Designing a minibinder for D,D-heptose 1,7-bisphosphate phosphatase

Target sequence: MKRAVFLDRDGTINYDKGYTYKLEDLKIYDDIIPILKKYYDSGYIIIVISNQSGINRGYFTVNDMKKFNDGIKRIFMEHGIVISDFYFCPHKPEENCECRKPKTGMVEQAVKKYGIDLKNSIVIGDRDDIDGELARNLGIKFIKVHGYSAP

Starting binder sequence: MRKYTKEEVAKVRKDIKELKKYVRKLRKELREAGYSEEEVRYKVSKSSVNSDLQGLKRFLKHMLEANQ

Structure prediction before any mutation:
Amino acid sequence: MKRAVFLDRDGTINYDKGYTYKLEDLKIYDDIIPILKKYYDSGYIIIVISNQSGINRGYFTVNDMKKFNDGIKRIFMEHGIVISDFYFCPHKPEENCECRKPKTGMVEQAVKKYGIDLKNSIVIGDRDDIDGELARNLGIKFIKVHGYSAP
Amino acid sequence: MRKYTKEEVAKVRKDIKELKKYVRKLRKELREAGYSEEEVRYKVSKSSVNSDLQGLKRFLKHMLEANQ
Repeated sequence: MKRAVFLDRDGTINYDKGYTYKLEDLKIYDDIIPILKKYYDSGYIIIVISNQSGINRGYFTVNDMKKFNDGIKRIFMEHGIVISDFYFCPHKPEENCECRKPKTGMVEQAVKKYGIDLKNSIVIGDRDDIDGELARNLGIKFIKVHGYSAP
Repeated sequence: MRKYTKEEVAKVRKDIKELKKYVRKLRKELREAGYSEEEVRYKVSKSSVNSDLQGLKRFLKHMLEANQ
């Protein structure tokens, strides 16, 4: 079974503009690549887990999000890191779904698809209240990163 | 050179207004459950609805700056 990094997107990988979807707004934090390289080189697969309520709010489409994610994937590949998959939740918090972090639905789907060794996997994100709580709900380790700097 | 239409900006403004109503509802529910004002502030600050509200506010700021 494979160990995974369940990796937050906005505010962790890329600067968060609030509902970031345009490729021209894609800017990667410098600190995330070295952190992930350590785990990747140790045999962890990288799976991105993101809340994307902008889709159900009608601000952008799934296709817009996929183009943005392809940009991230390309940049990570340039640094020798292959992202295995991207999972997203399109729901607004008021829709009360089972996939929106800190609920565990997206991670559960990834565990099933990839045969993940969940107990030895980790969550990496910038929010204690969302990503930290997700890790608590899964019973696994959380590593908080500083993915956002105020100008 | 506008990157966001007036309609797109208006929609975000409307969504902010509506989400503020949900945050107020959450505060009311927490008070009715017996939490102190300090506990209410903390729980609201950590809530998923408040997280989305802050995201909407950042998005509005970005849209207005991009449209300058």

All structures and outcomes described here are computed predictions, and none has been measured in an experiment.

1. Is p.Asp52Phe bad news for binding? Yes, predicted binding suffers. In the starting design, Asp52 on binder helix 3 hydrogen-bonds to target Tyr19 and Ser53 and forms salt bridges with target Arg57 and Arg100. Phenylalanine only rests against Arg57, and nearby binder residues lose contacts too. This polar, positively charged site probably needs a carboxylate. The starting design remains the parent, the best design so far.

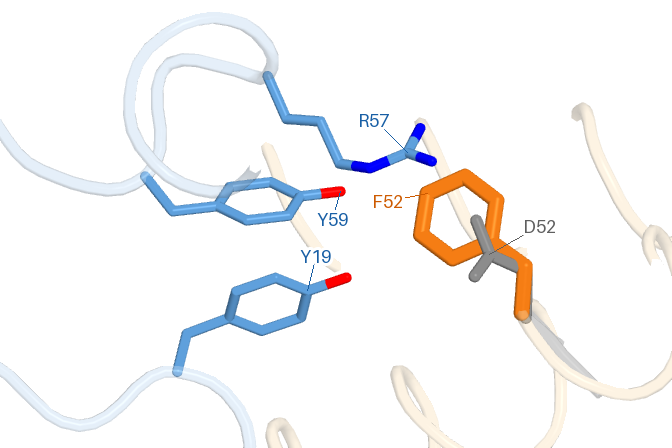
The p.Asp52Phe site, with the old binder overlaid on the new pose, the old side chain gray, the new one orange, and target Tyr19, Arg57 and Tyr59 blue. Dashes in these pictures mark polar contacts in a single prediction; some don't hold up in repeat predictions, and the text doesn't count them.

2. Is the p.Val12Pro + p.Asp52Ala candidate worse at binding than the parent? Yes, it is predicted to be worse. It has no reliable pose, so only the old contacts offer clues. Alanine cannot make the polar bonds of binder Asp52, and proline may distort helix 1 where Val12 lay against target Tyr59. Either edit could be responsible.

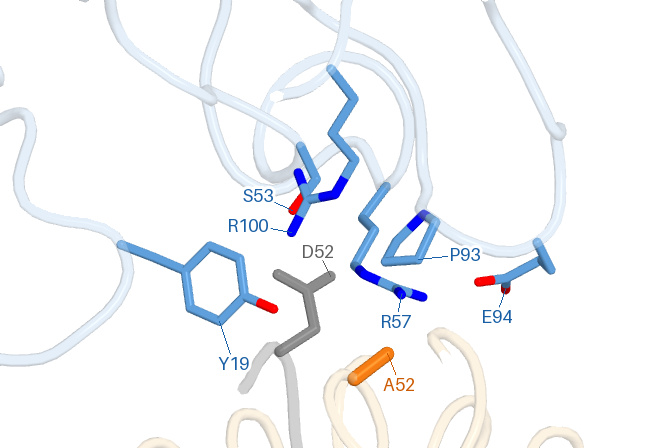
The p.Asp52Ala site with target Tyr19, Ser53, Arg57 and Arg100.

3. Does p.Arg58Ala + p.Phe59Ile improve binding to the target? No, it makes predicted binding far worse. On binder helix 3, Arg58 pairs with target Asp16, while Phe59 covers target Gly18, Tyr19, Tyr21 and Tyr59. The candidate cannot be placed with confidence, plausibly because it gives up a charge pair and a broad aromatic surface together.

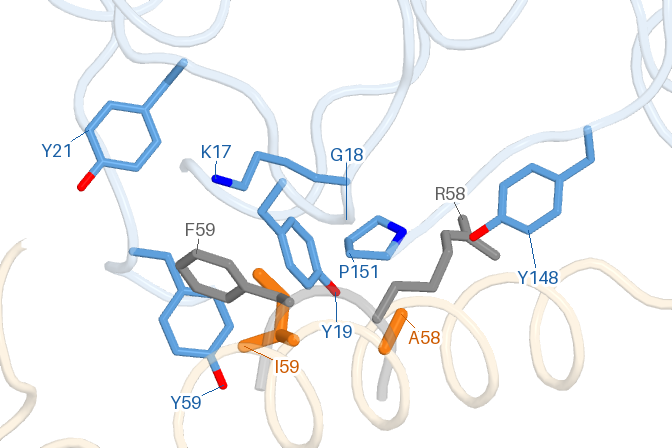
The p.Arg58Ala + p.Phe59Ile sites with target Gly18, Tyr19, Tyr21 and Tyr59.

4. Does p.Asp15Asn spell trouble for binding? Yes, modelled binding suffers badly. Asp15 on binder helix 1 touches target Tyr59 and hydrogen-bonds to it. Asparagine is almost the same size but uncharged, and no dependable pose emerges with it. The charge itself may matter, since a carboxylate is a stronger hydrogen-bond acceptor than an amide and target Arg57 is nearby.

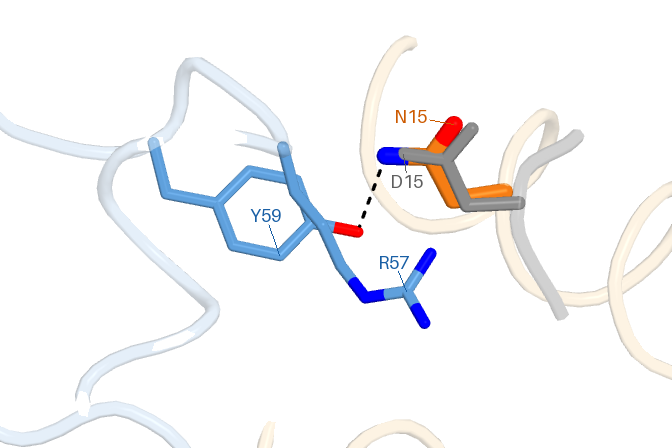
The p.Asp15Asn site with target Arg57 and Tyr59.

5. Is p.Ser48Thr + p.Gln54Glu a weaker binder than the parent? No, it is predicted to be better, and it becomes the parent. In the binder loop before helix 3, Thr48 keeps serine's hydrogen bond to target Arg100 and adds a backbone hydrogen bond and packing there. Binder position 54 has no lasting target contact before or after, while binder Lys3 and Ser51 lose polar contacts. Threonine's extra methyl group may settle the loop, although the edits are not separated here.

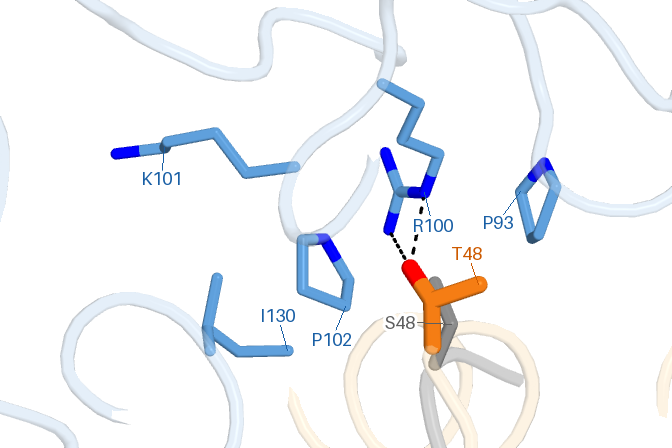
The p.Ser48Thr site with target Pro93, Arg100 and Ile130.

6. Does p.Tyr22Asp + p.His62Glu strengthen binding? No, computed binding is much worse. On binder helix 1, Asp22 loses the tyrosine's contact with target Glu94. On helix 3, Glu62 still touches target Lys17 and adds a salt bridge to it, but sits near the negative target Asp25. Binder Thr48 and Asp52 also lose hydrogen bonds. Repulsion and lost contacts seem to outweigh the new charge pair.

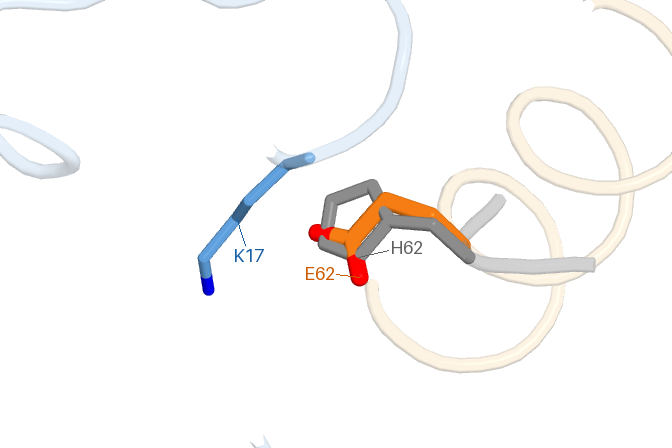
The p.His62Glu site with target Lys17.

7. Is p.Lys46Gln + p.Phe59Arg bad news for binding? Yes, predicted binding drops steeply. Gln46 on binder helix 2 lies against target Asp129, which lysine only grazed. Binder Arg59 still reaches target Tyr19 and Tyr59 but loses target Gly18. A flexible, charged side chain is probably a poor substitute for a ring on this patch, though losing the charge at 46 may contribute.

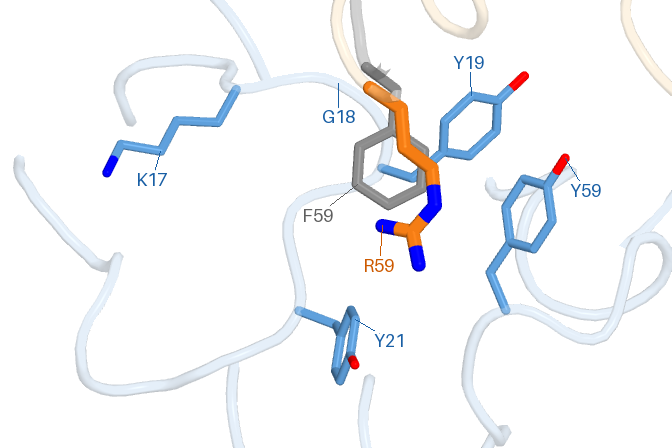
The p.Phe59Arg site with target Gly18, Tyr19 and Tyr59.

8. Does the p.Tyr4Asp + p.Thr48Trp candidate bind less well than the parent? Yes, far less well in the prediction. Near the binder's N terminus, Asp4 gives up a marginal contact with target Lys22. Binder Trp48 loses threonine's hold on target Arg100, and binder Asp52 no longer bonds to target Tyr19 and Ser53. The bulky indole may not fit, unsettling the surrounding interface.

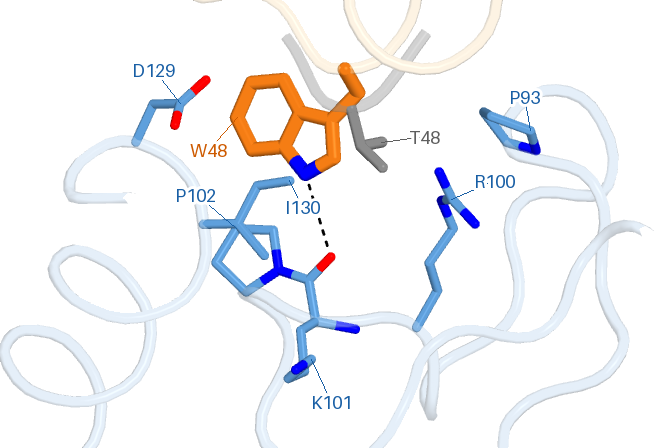
The p.Thr48Trp site with target Pro93, Arg100, Pro102 and Ile130.

9. Does p.Ser51Val + p.Arg58Trp improve binding? No, it makes modelled binding far worse. On binder helix 3, Val51 packs against target Ile130, which serine only brushed. Binder Trp58 spreads over target Asp16, Lys17, Gly18 and Pro151 but cannot keep arginine's salt bridge to Asp16. Added nonpolar surface apparently fails to repay the lost charge pair, although either edit could carry the penalty.

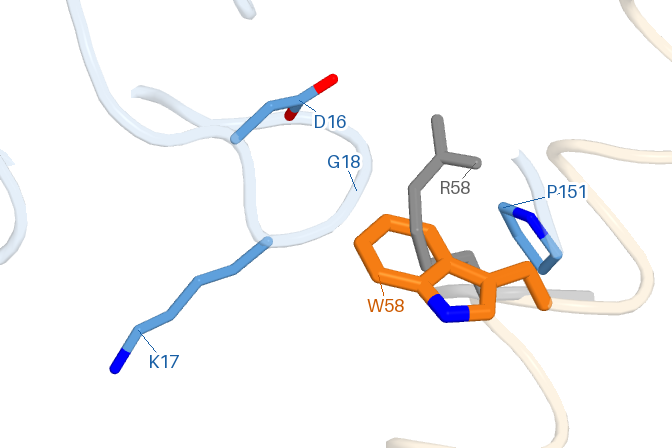
The p.Arg58Trp site with target Asp16, Lys17, Gly18 and Pro151.

10. Is p.Thr48Ile + p.Asp52Trp a setback for binding? Yes, a large one is predicted. In the parent, Thr48 and Asp52 both make polar contacts with target Arg100. The replacements lack the hydroxyl and the carboxylate involved, which may explain the loss, but the pose is too uncertain to show new contacts.

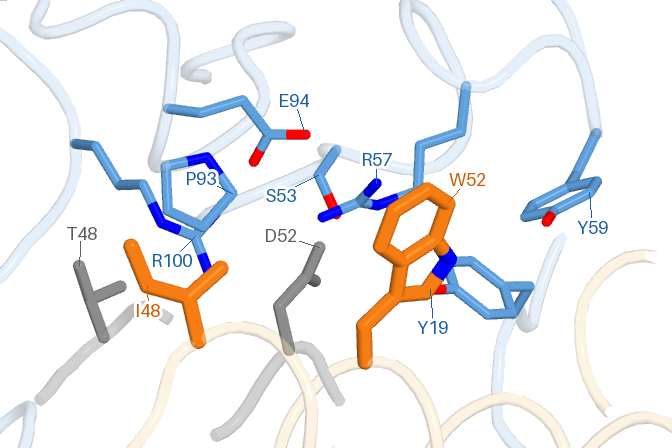
The p.Thr48Ile + p.Asp52Trp sites with target Tyr19, Ser53, Arg57 and Arg100.

11. Is p.Lys46Arg + p.Phe59Trp worse at binding than the parent? No, they are predicted to be comparable, and the parent stays. Binder Arg46 gains a salt bridge to target Asp128 but approaches the positive target Arg136. Binder Trp59 keeps target Gly18 and Tyr19 while exchanging target Tyr59 for Lys17. Gains and losses may cancel, and a different aromatic ring seems tolerable in this combination.

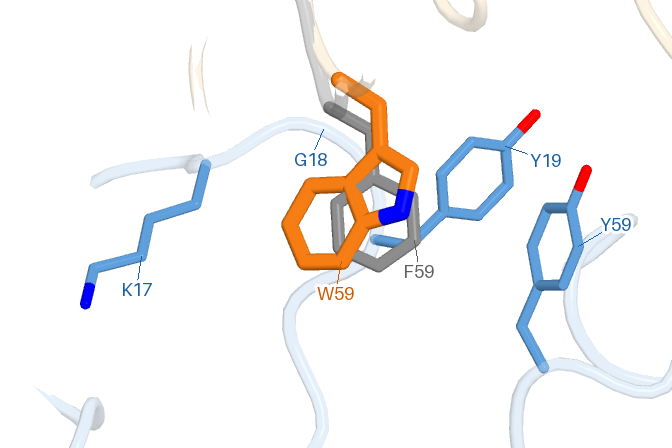
The p.Phe59Trp site with target Lys17, Gly18, Tyr19 and Tyr59.

12. Does p.Thr48Gln help binding? No, predicted binding is worse. Glutamine hydrogen-bonds to target Arg100 and the backbone of target Lys101, and touches target Pro93. However, threonine's backbone bond and packing with Arg100 disappear, and binder Val49 leaves Pro93. A compact side chain probably seats this loop better than a long, flexible one.

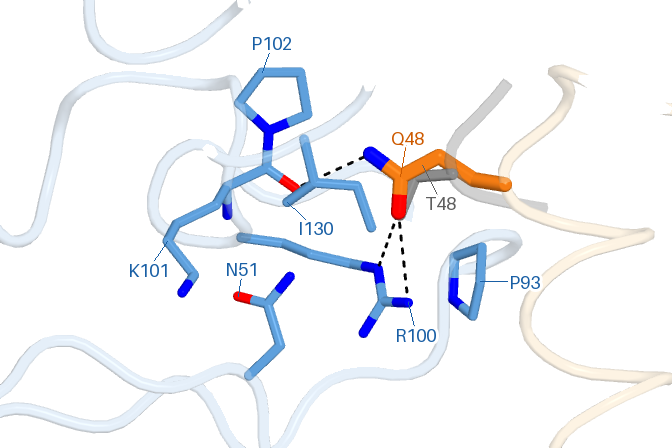
The p.Thr48Gln site with target Pro93, Arg100 and Lys101.

13. Is p.Val23Ala + p.Ser47Lys bad news for binding? No, good news: predicted binding rises, and both edits pass into the new parent. Lys47 on binder helix 2 hydrogen-bonds to target Asn96, where the shorter serine had no stable partner. Elsewhere, binder Tyr42 bonds to target Glu133, and binder Arg58 settles against target Lys17 and Gly18. Position 23 on binder helix 1 makes no consistent contact either way, so lysine's reach is the likelier explanation, though an indirect effect of alanine is possible.

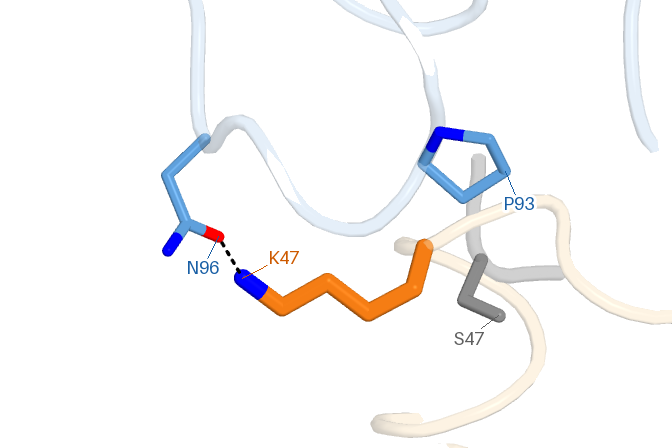
The p.Ser47Lys site with target Pro93 and Asn96, the old binder overlaid on the new pose.

14. Is p.Asp15Ser + p.Thr48Ser a poorer binder than the parent? Yes, it is modelled as worse. Binder Ser15 keeps the hydrogen bond to target Tyr59 but has no charge. Binder Ser48 gains hydrogen bonds around target Arg100 and Lys101, yet loses the packing that Thr48 now makes with target Ile130. Binder Lys11 and Tyr42 also lose hydrogen bonds. The missing charge, the missing methyl group or both may be to blame.

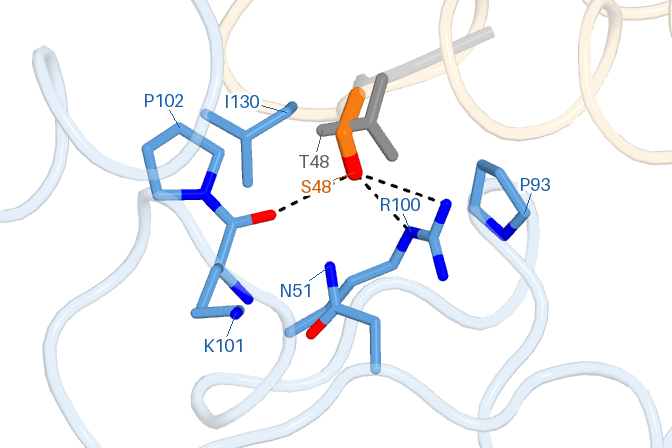
The p.Thr48Ser site with target Arg100, Lys101 and Ile130.

15. Does p.Leu19Gln + p.Ser51Asp improve binding to the target? No, it weakens computed binding. Gln19 on binder helix 1 turns a glancing contact with target Arg57 into a hydrogen bond. Binder Asp51 stays against target Ile130 but brings a negative charge close to target Asp129, and binder Glu54 loses the salt bridge it makes with target Arg127 in the parent. Repulsion at 51 plausibly outweighs any gain at 19.

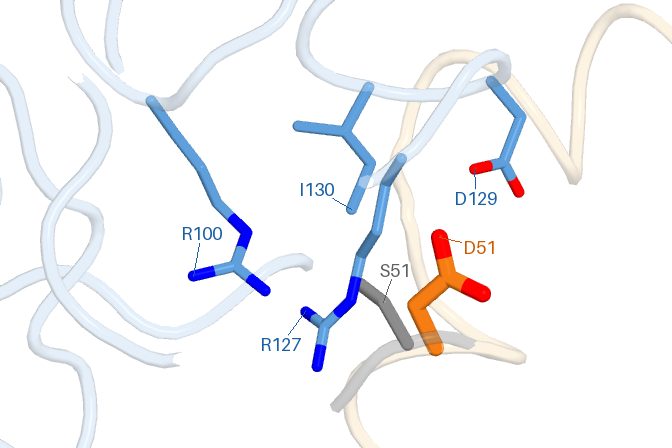
The p.Ser51Asp site with target Arg127, Asp129 and Ile130.

16. Does p.Ala23Val + p.Glu54Gln spell trouble for binding? No, the predicted effect is about neutral, so the parent is kept. Both edits restore starting residues. Binder Val23 still has no steady partner on the target, and Gln54 replaces the salt bridge to target Arg127 with a hydrogen bond. Binder Thr48 and Val49 gain contacts as Tyr42 loses its bond. Unless these reversions offset each other, the earlier gains probably owe more to Thr48 and Lys47.

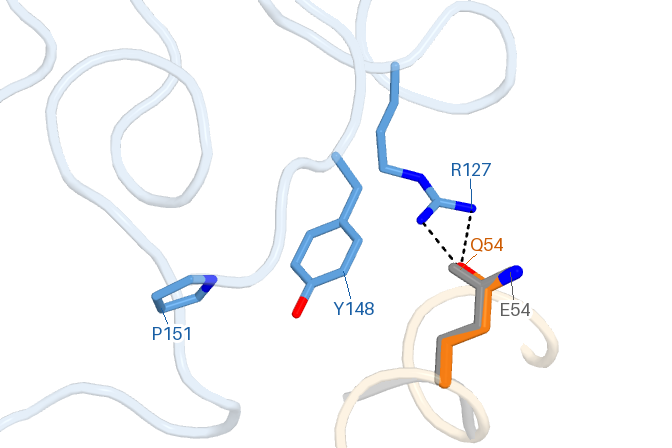
The p.Glu54Gln site with target Arg127, Tyr148 and Pro151.

17. Is the p.Asp52Glu candidate worse at binding than the parent? No, it is predicted to be better, and it takes over as parent. Glutamate preserves the hydrogen bonds to target Tyr19 and Ser53, the salt bridges to target Arg57 and Arg100, and the contact with target Pro93. It also packs against Arg57. The extra methylene group seems to fill the site more fully while keeping the charge it favors.

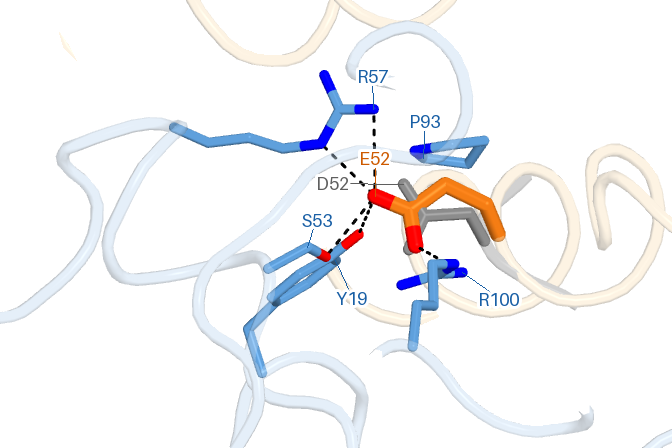
The p.Asp52Glu site with target Tyr19, Ser53, Arg57, Pro93 and Arg100.

18. Does p.Glu52Leu + p.Phe59Trp strengthen binding? No, predicted binding is far worse. Binder Leu52 touches only target Pro93, leaving the whole polar network behind. Binder Trp59 lies against target Lys17, Tyr19, Tyr21 and Tyr59 but loses Gly18. Because tryptophan is tolerated in candidate 11, albeit with another partner edit, the lost carboxylate is the likelier cause.

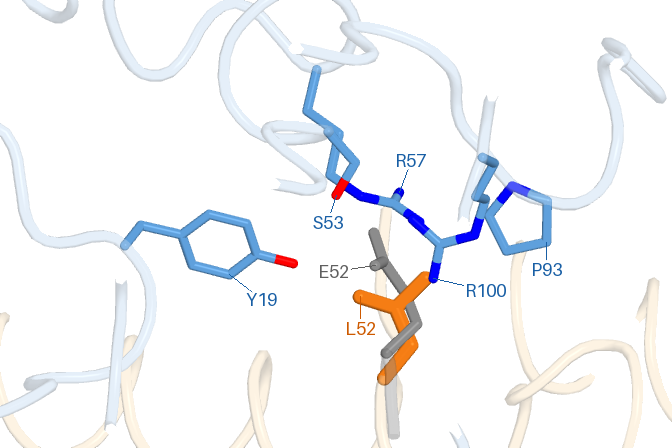
The p.Glu52Leu site with target Tyr19, Ser53, Arg57, Pro93 and Arg100.

The best design overall is candidate 17, which carries p.Val23Ala + p.Ser47Lys + p.Ser48Thr + p.Asp52Glu + p.Gln54Glu. It is predicted to bind far better than the starting design, and its interface is modelled with confidence.

Final binder sequence: MRKYTKEEVAKVRKDIKELKKYARKLRKELREAGYSEEEVRYKVSKKTVNSELEGLKRFLKHMLEANQ

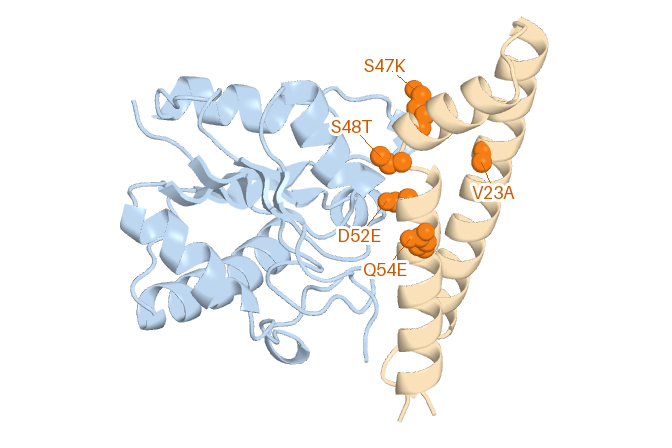
The final complex, with the target pale blue, the binder pale orange and the side chains that differ from the start as orange spheres.

Above all, the predictions favor an acid at binder position 52, facing target Tyr19, Ser53, Arg57 and Arg100, with glutamate preferred to aspartate. They also favor aspartate at binder position 15, beside target Arg57 and Tyr59, where even asparagine is very costly. At binder position 48, compact threonine fares best, bonding to target Arg100 while touching Ile130.

The evidence elsewhere comes from paired edits and is less certain. It points to an aromatic ring at binder position 59 over target Gly18 and Tyr19, arginine at 58 for target Asp16, and lysine at 47 to reach target Asn96. Binder positions 23 and 54 appear tolerant of the small changes tried.

The predictions argue against removing the charge at binder positions 15, 52 or 58, placing a long or bulky side chain at 48, or giving up the ring at 59. Acids at binder positions 51 and 62, close to target Asp129 and Asp25 respectively, also look unfavorable. Several candidates gain a new contact and still lose predicted binding, so an added interaction has to be weighed against the ones it disturbs.